Designing a minibinder against a bacterial DUF1854 protein

This site posed a problem of mixed chemistry: aromatic and aliphatic side chains lay among charged ones, so a binder had to cover nonpolar surface without stranding charges. The target was a bacterial DUF1854 domain-containing protein, and the binder a helical miniprotein of 70 residues. All structures and effects on binding described here were computed, and none was tested experimentally.

Target sequence: MNPISIEDELEVLDYKRIEFRINPFEELEVYLPDGTFHSPVVPLRSFPVTDVNRYISIIKDDRKREEVCLIEDIQHLTESSRWVLENALSKAYYKPVITRLLSIERRSGGISVWKVETNKGEITIDLRRRDSVTDYDNGHLLIADIDGNRYEIPNYYKMDEKSIKLIMSHV

Starting binder: MKEKKIKKLEKRLARVNVRFQIIVYQFKEFMKSGPSKKEAKKAKKEFKKDMKKAQKEYKKLAKDLAKLLQ

Predicted starting complex, target first:
């Protein structure tokens, strides 16, 4: 067996035995098929625009943020656990995913102001012109505002032509 | 067989996407704790290093996935 193999990364879970609950403090908790219990946990979407129901990472709600499991598709869960997880995701996710750029304005102090459409509405974000955009090839961008909040562009090559031009001019 | 490889790469890419979120979270929490000037400088250096490492991994996985989807 290869000590570092792709099979070690493809953990197969008995999703019918996974149970999500909300505790009395309104925190998410999970029981795993191996009998372990984790509370509190936080659900994170890996693909918040293109695939909101697949690859939901369940991490410990502490400073380490260790992953306790990866839900490949919430549709595999029991109905009750899916509903609990969907509600937890709705509460946890305020991070906008940028779907369209409307304008970029330059301000003093090396600040750029982006007006964007997101999956949560139109917003204005303030960026430092340097080091605010991380390009992961294939059009995937992570954007950090001056306060450290994160925004995602899943694939800017699929955006409208104006948005593509604005993104490429910011480099 | 091709579908299986795509799923494996998607899963790895998913974990890298979450890692970016975790790196940012941990950095912000550390900076909120009121570190010394020396500690803050070290944390900023580690943050940049961790982000670059994650970016490099993302680039490799995304390239491999793009080849499979052609």
């Amino acid at each position: 067996m290869n000590p570092i193999s792709i099979e070690d990364e493809l953990e197969v879970l008995d999703y019918k035995r996974i149970e999500f609950r909300i505790n009395p403090f309104e925190e998410l908790e999970v029981y795993l098929p191996d009998g372990t219990f984790h509370s509190p946990v936080v659900p994170l979407r890996s693909f918040p625009v293109t695939d909101v129901n697949r690859y939901i990472s369940i991490i410990k709600d502490d400073r380490k943020r260790e992953e306790v499991c990866l839900i490949e598709d919430i549709q595999h869960l029991t109905e009750s656990s899916r509903w609990v997880l969907e509600n937890a995701l709705s509460k946890a996710y305020y991070k906008p995913v940028i779907t369209r750029l409307l304008s970029i304005e330059r301000r003093s102090g090396g600040i750029s102001v982006w007006k964007v459409e997101t999956n949560k509405g139109e917003i204005t974000i303030d960026l430092r012109r340097r080091d605010s955009v991380t390009d992961y090839d294939n059009g995937h961008l992570l954007i950090a505002d001056i306060d450290g909040n994160r925004y995602e562009i899943p694939n800017y090559y699929k955006m409208d032509e104006k948005s593509i031009k604005l993104i490429m001019s910011h480099v | 067989m091709k579908e299986k490889k795509i799923k494996k790469l998607e899963k790895r890419l998913a974990r890298v996407n979450v890692r970016f979120q975790i790196i940012v979270y941990q950095f912000k929490e550390f900076m909120k704790s009121g570190p010394s000037k020396k500690e803050a400088k070290k944390a900023k250096k580690e943050f940049k290093k961790d982000m670059k490492k994650a970016q490099k991994e993302y680039k490799k996985l995304a390239k491999d996935l793009a080849k499979l989807l052609q």

The binder's first helix ran from target R54, Y55 and F47, past S46, to the loop carrying R65. Every edit was made on the binder, and each variant was compared with the parent sequence, the best design up to that point.

(1) The V18Q/I22W/Y58L change was predicted to hurt binding, and the complex could not be modeled reliably. Binder V18 had rested against target S46 and S57, and I22 against target R65, while Y58, on the second helix, had no lasting contact. Polarity at 18 or bulk at 22 may have spoiled the fit, but the edits were not separated.

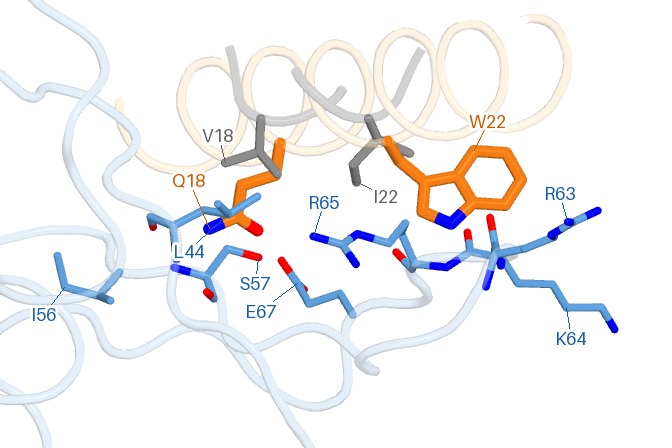
V18Q and I22W laid onto the parent's pose near target L44, S57 and R65, with old side chains gray, new ones orange and target residues blue. Dashes in these pictures mark polar contacts in a single prediction; the text goes by what most predictions agree on, which may be fewer bonds.

(2) For variant I22F, predicted affinity decreased relative to the parent sequence. Isoleucine had leaned on target R65, whereas phenylalanine left the binder's placement uncertain. Together with the tryptophan variant, this suggested too little room for an aromatic ring.

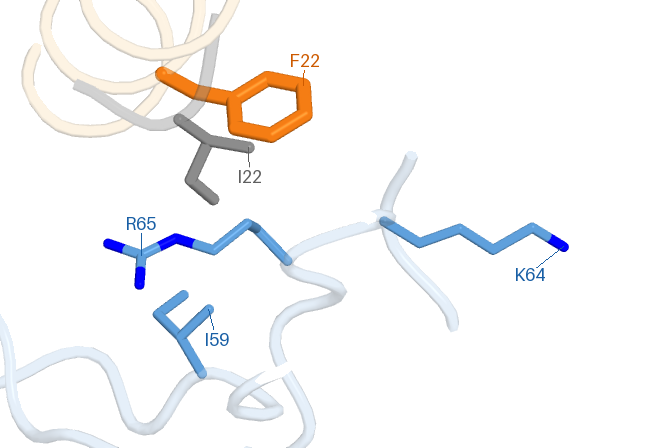
I22F beside target I59, K64 and R65.

(3) Q55F was predicted to leave binding essentially unchanged. The glutamine, on the second helix, had no regular partner, and phenylalanine only grazed target D131. Binder K8 also gained a salt bridge to target E9, without evident benefit.

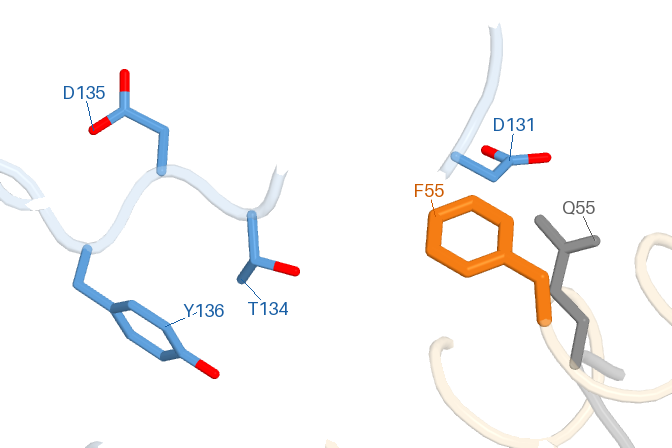
Q55F near target D131, T134, D135 and Y136.

(4) Q55R probably made little difference to binding, judging by the models. Like glutamine, arginine found no stable contact, although the binder shifted and its K7 met target L10. Position 55 appeared tolerant because it lay outside the main interface.

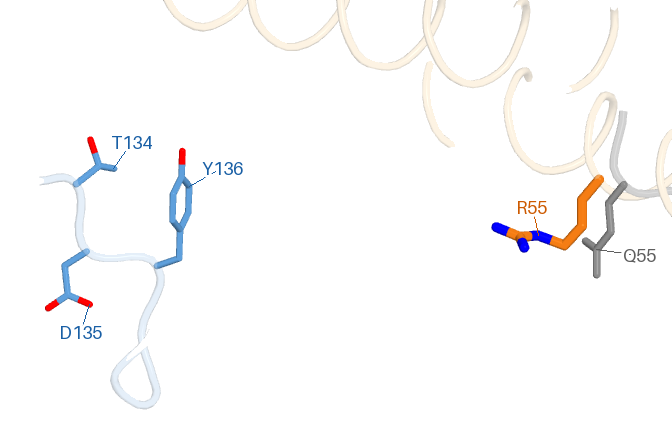
Q55R near target T134, D135 and Y136.

(5) With Q21Y, the binder was expected to grip the target less well. Glutamine had hydrogen-bonded to the backbone of target R45; with tyrosine, no dependable arrangement emerged. The rigid ring may not have fitted where a flexible chain had.

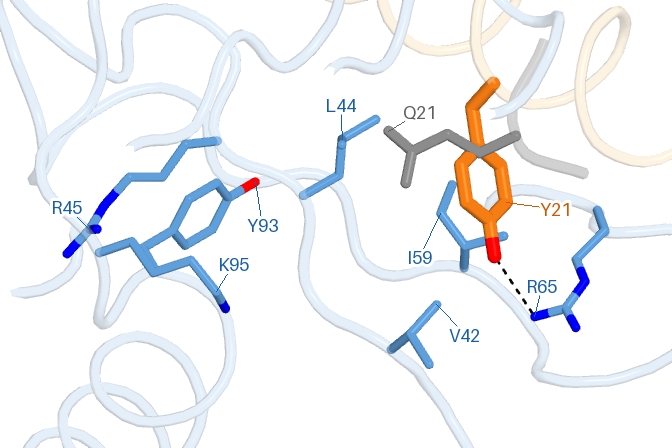
Q21Y among target L44, R45 and Y93.

(6) The F20L change was predicted to be neutral for binding. The binder moved, but neither side chain at this first-helix position engaged the target consistently. The starting design remained the parent sequence.

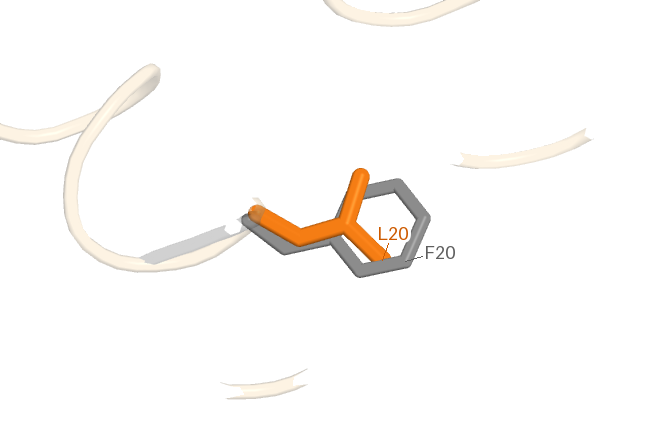
F20L, with the old binder laid onto the new pose and no target residue close enough to draw.

(7) For variant V18I, predicted affinity increased, and it became the parent sequence. Isoleucine kept valine's contacts with target S46 and S57 and also reached L44 as the binder resettled. One extra carbon plausibly filled nonpolar space while preserving the branched shape.

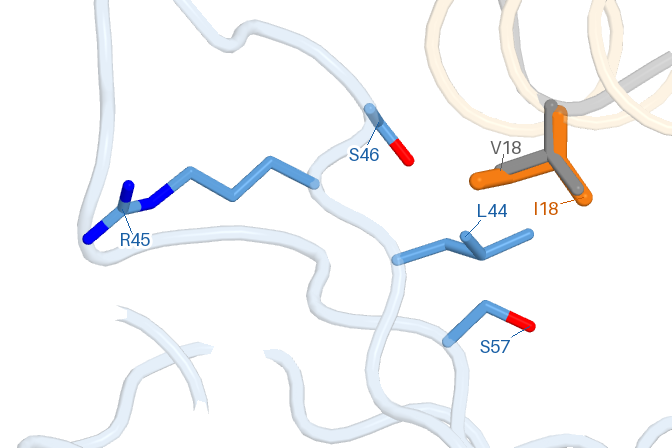
V18I with target L44, S46 and S57, the old binder laid onto the new pose.

(8) E10Q was predicted to leave binding about where it was, and was not kept. The binder shifted and lost the salt bridge to target R54, but glutamine still lay against target Y55. The charge pair apparently contributed little, as is common where water competes for both partners.

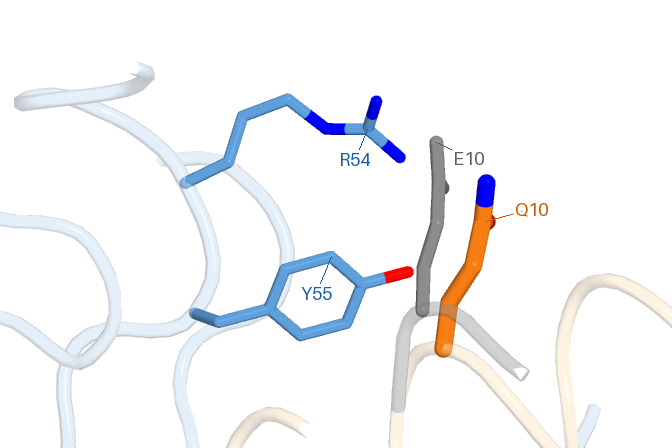
E10Q beside target R54 and Y55.

(9) E10Y/Q21M/V24T/Y25L probably improved binding, according to the models, and all four edits were carried forward. Binder Y10 gave up the salt bridge but spread across target F47, D51, R54 and Y55, hydrogen-bonding to D51. Binder M21 traded the bond to target R45 for nonpolar contact with L44 and P48. L25 only brushed target I59 and R65, where tyrosine had rested on R65, and position 24 stayed uninvolved. In the shifted complex, binder E29 paired with target R65. Broader nonpolar coverage could explain the gain, though no single edit could be credited.

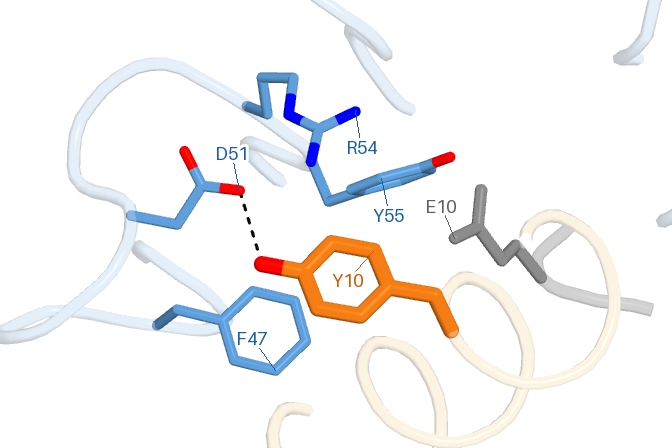
E10Y among target F47, D51, R54 and Y55.

(10) With R12I/A14K/R15L, the binder was predicted to grip the target far worse, and no convincing complex formed. Binder A14 had sat against target F47 and Y55, its backbone hydrogen-bonded to S46. Binder R15 had covered target I4 and L70 and paired with E67, while R12 had no fixed partner. Lysine may have crowded alanine's small space, and leucine could not replace a salt bridge, but their separate costs were unknown.

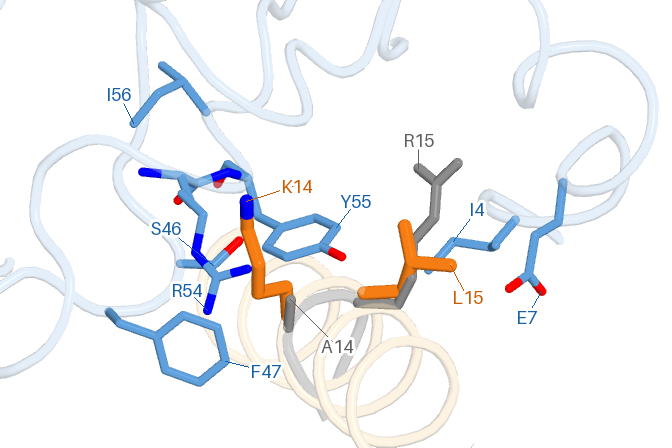
A14K and R15L laid onto the parent's pose near target I4, S46, F47 and Y55.

(11) The K28E change was neutral for predicted binding and was dropped. Although the binder moved, neither residue held a contact with the target, which likely explained why reversing the charge mattered so little.

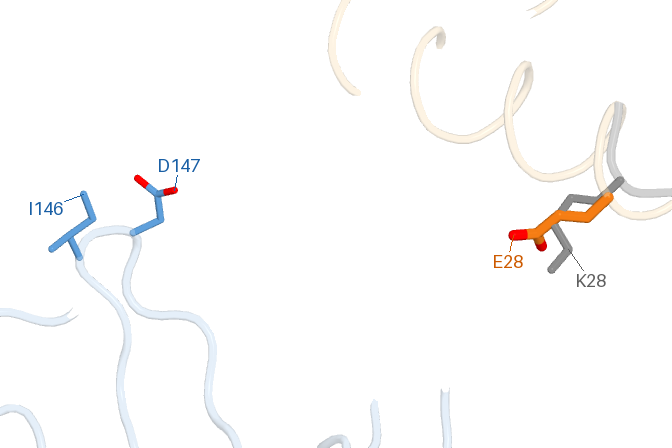
K28E near target I146 and D147.

(12) For variant M21Q, predicted affinity roughly matched that of the parent sequence, which kept methionine. Glutamine lost target P48, retained L44, and hydrogen-bonded to Y93 and the R45 backbone. Polar bonds seemed to compensate for lost packing, suggesting that methionine had not driven the gain in variant 9.

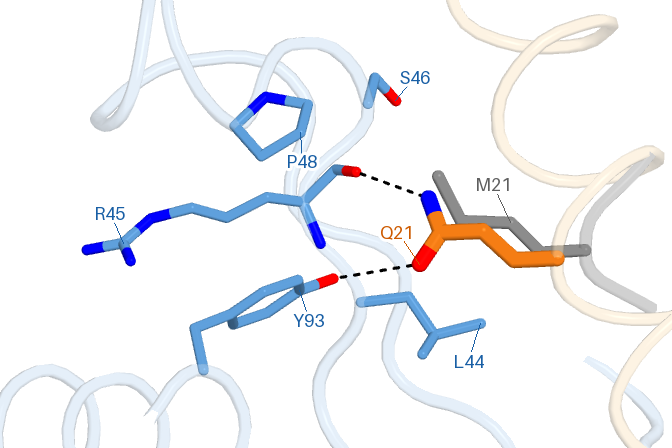
M21Q among target L44, R45, P48 and Y93.

(13) F20M was predicted to strengthen binding and entered the parent sequence. Methionine, like phenylalanine and leucine before it, made no sustained contact with the target, so the contacts did not explain this result.

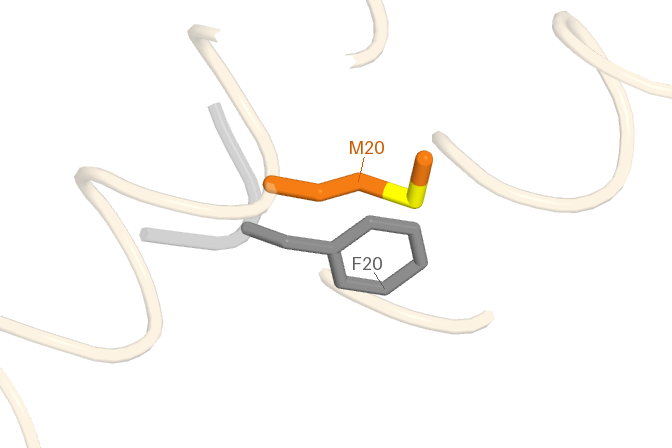
F20M, with no target residue near enough to draw.

(14) Y10E/I22V/L69R probably impaired binding, going by the models, and was discarded. Binder E10 recovered the salt bridge to target R54 and hydrogen-bonded to Y55, but lost tyrosine's contacts with F47 and D51. Binder V22 kept target R65 but lost I59, and position 69, on the second helix, remained uninvolved. Reduced packing was a plausible cause, though no edit was isolated.

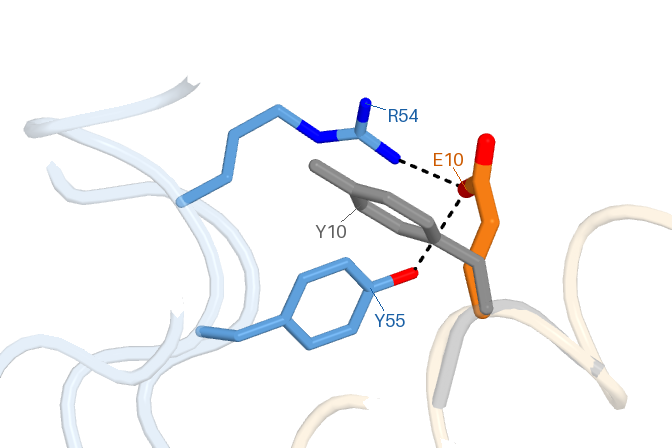
Y10E beside target R54 and Y55, the old binder laid onto the new pose.

(15) With I22V/E29D/Y58K, the binder was predicted to grip the target better, and these edits were kept. Binder V22 only skimmed target L44 and R65, where isoleucine had packed against I59 and R65. Binder D29 preserved the salt bridge to R65, and L25 settled against that arginine. Binder Q26 lost its bond to the target R63 backbone, and position 58 still had no partner. The source of the gain was unclear, but valine's presence here made Y10E the likelier liability in variant 14.

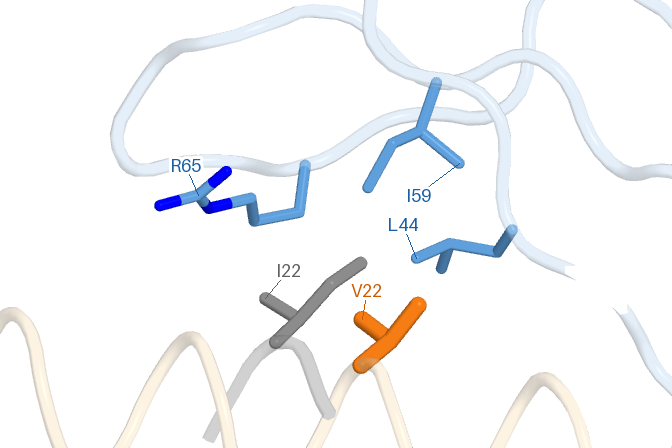
I22V near target L44, I59 and R65.

Variant 15 was the best design overall, with a confidently modeled interface and predicted binding far better than at the start. It carried E10Y/V18I/F20M/Q21M/I22V/V24T/Y25L/E29D/Y58K.

Final binder: MKEKKIKKLYKRLARVNIRMMVITLQFKDFMKSGPSKKEAKKAKKEFKKDMKKAQKEKKKLAKDLAKLLQ

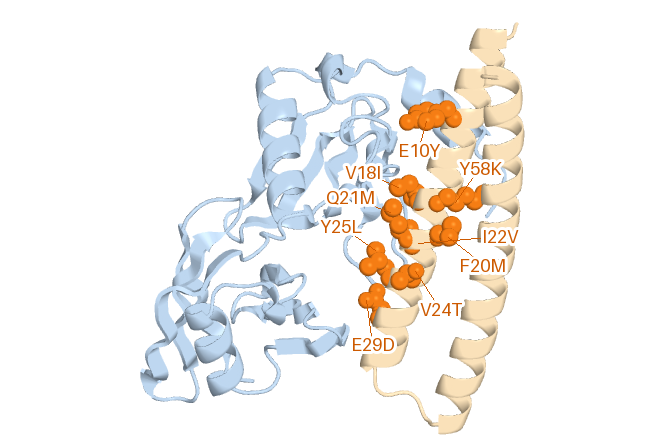
The final complex, with the target pale blue, the binder pale orange and side chains that differ from the start as orange spheres.

The predictions favored an interface carried by one face of the first helix. Around target F47 and Y55, they favored tyrosine at binder position 10, able to pack and hydrogen-bond to target D51, alongside L13 and a small alanine at 14. Binder K11 and R15 supplied positive charges for target E72 and E67, and N17 bonded to the target S46 backbone, although none was tested alone. Near target L44, isoleucine was preferred to valine at 18, and either methionine or glutamine suited 21. Target R65 was met by binder L25, Q26 and an acidic residue at 29, with a modest aliphatic side chain at 22. Away from the contacts, methionine was favored at 20, while 28 and 55 tolerated the edits tried.

The predictions argued against aromatic rings at 21 and 22 and, most strongly, against the combined edit that enlarged A14 and removed R12 and R15. Glutamine at 18 and a return to glutamate at 10 were also suspect, though only on the evidence of grouped edits.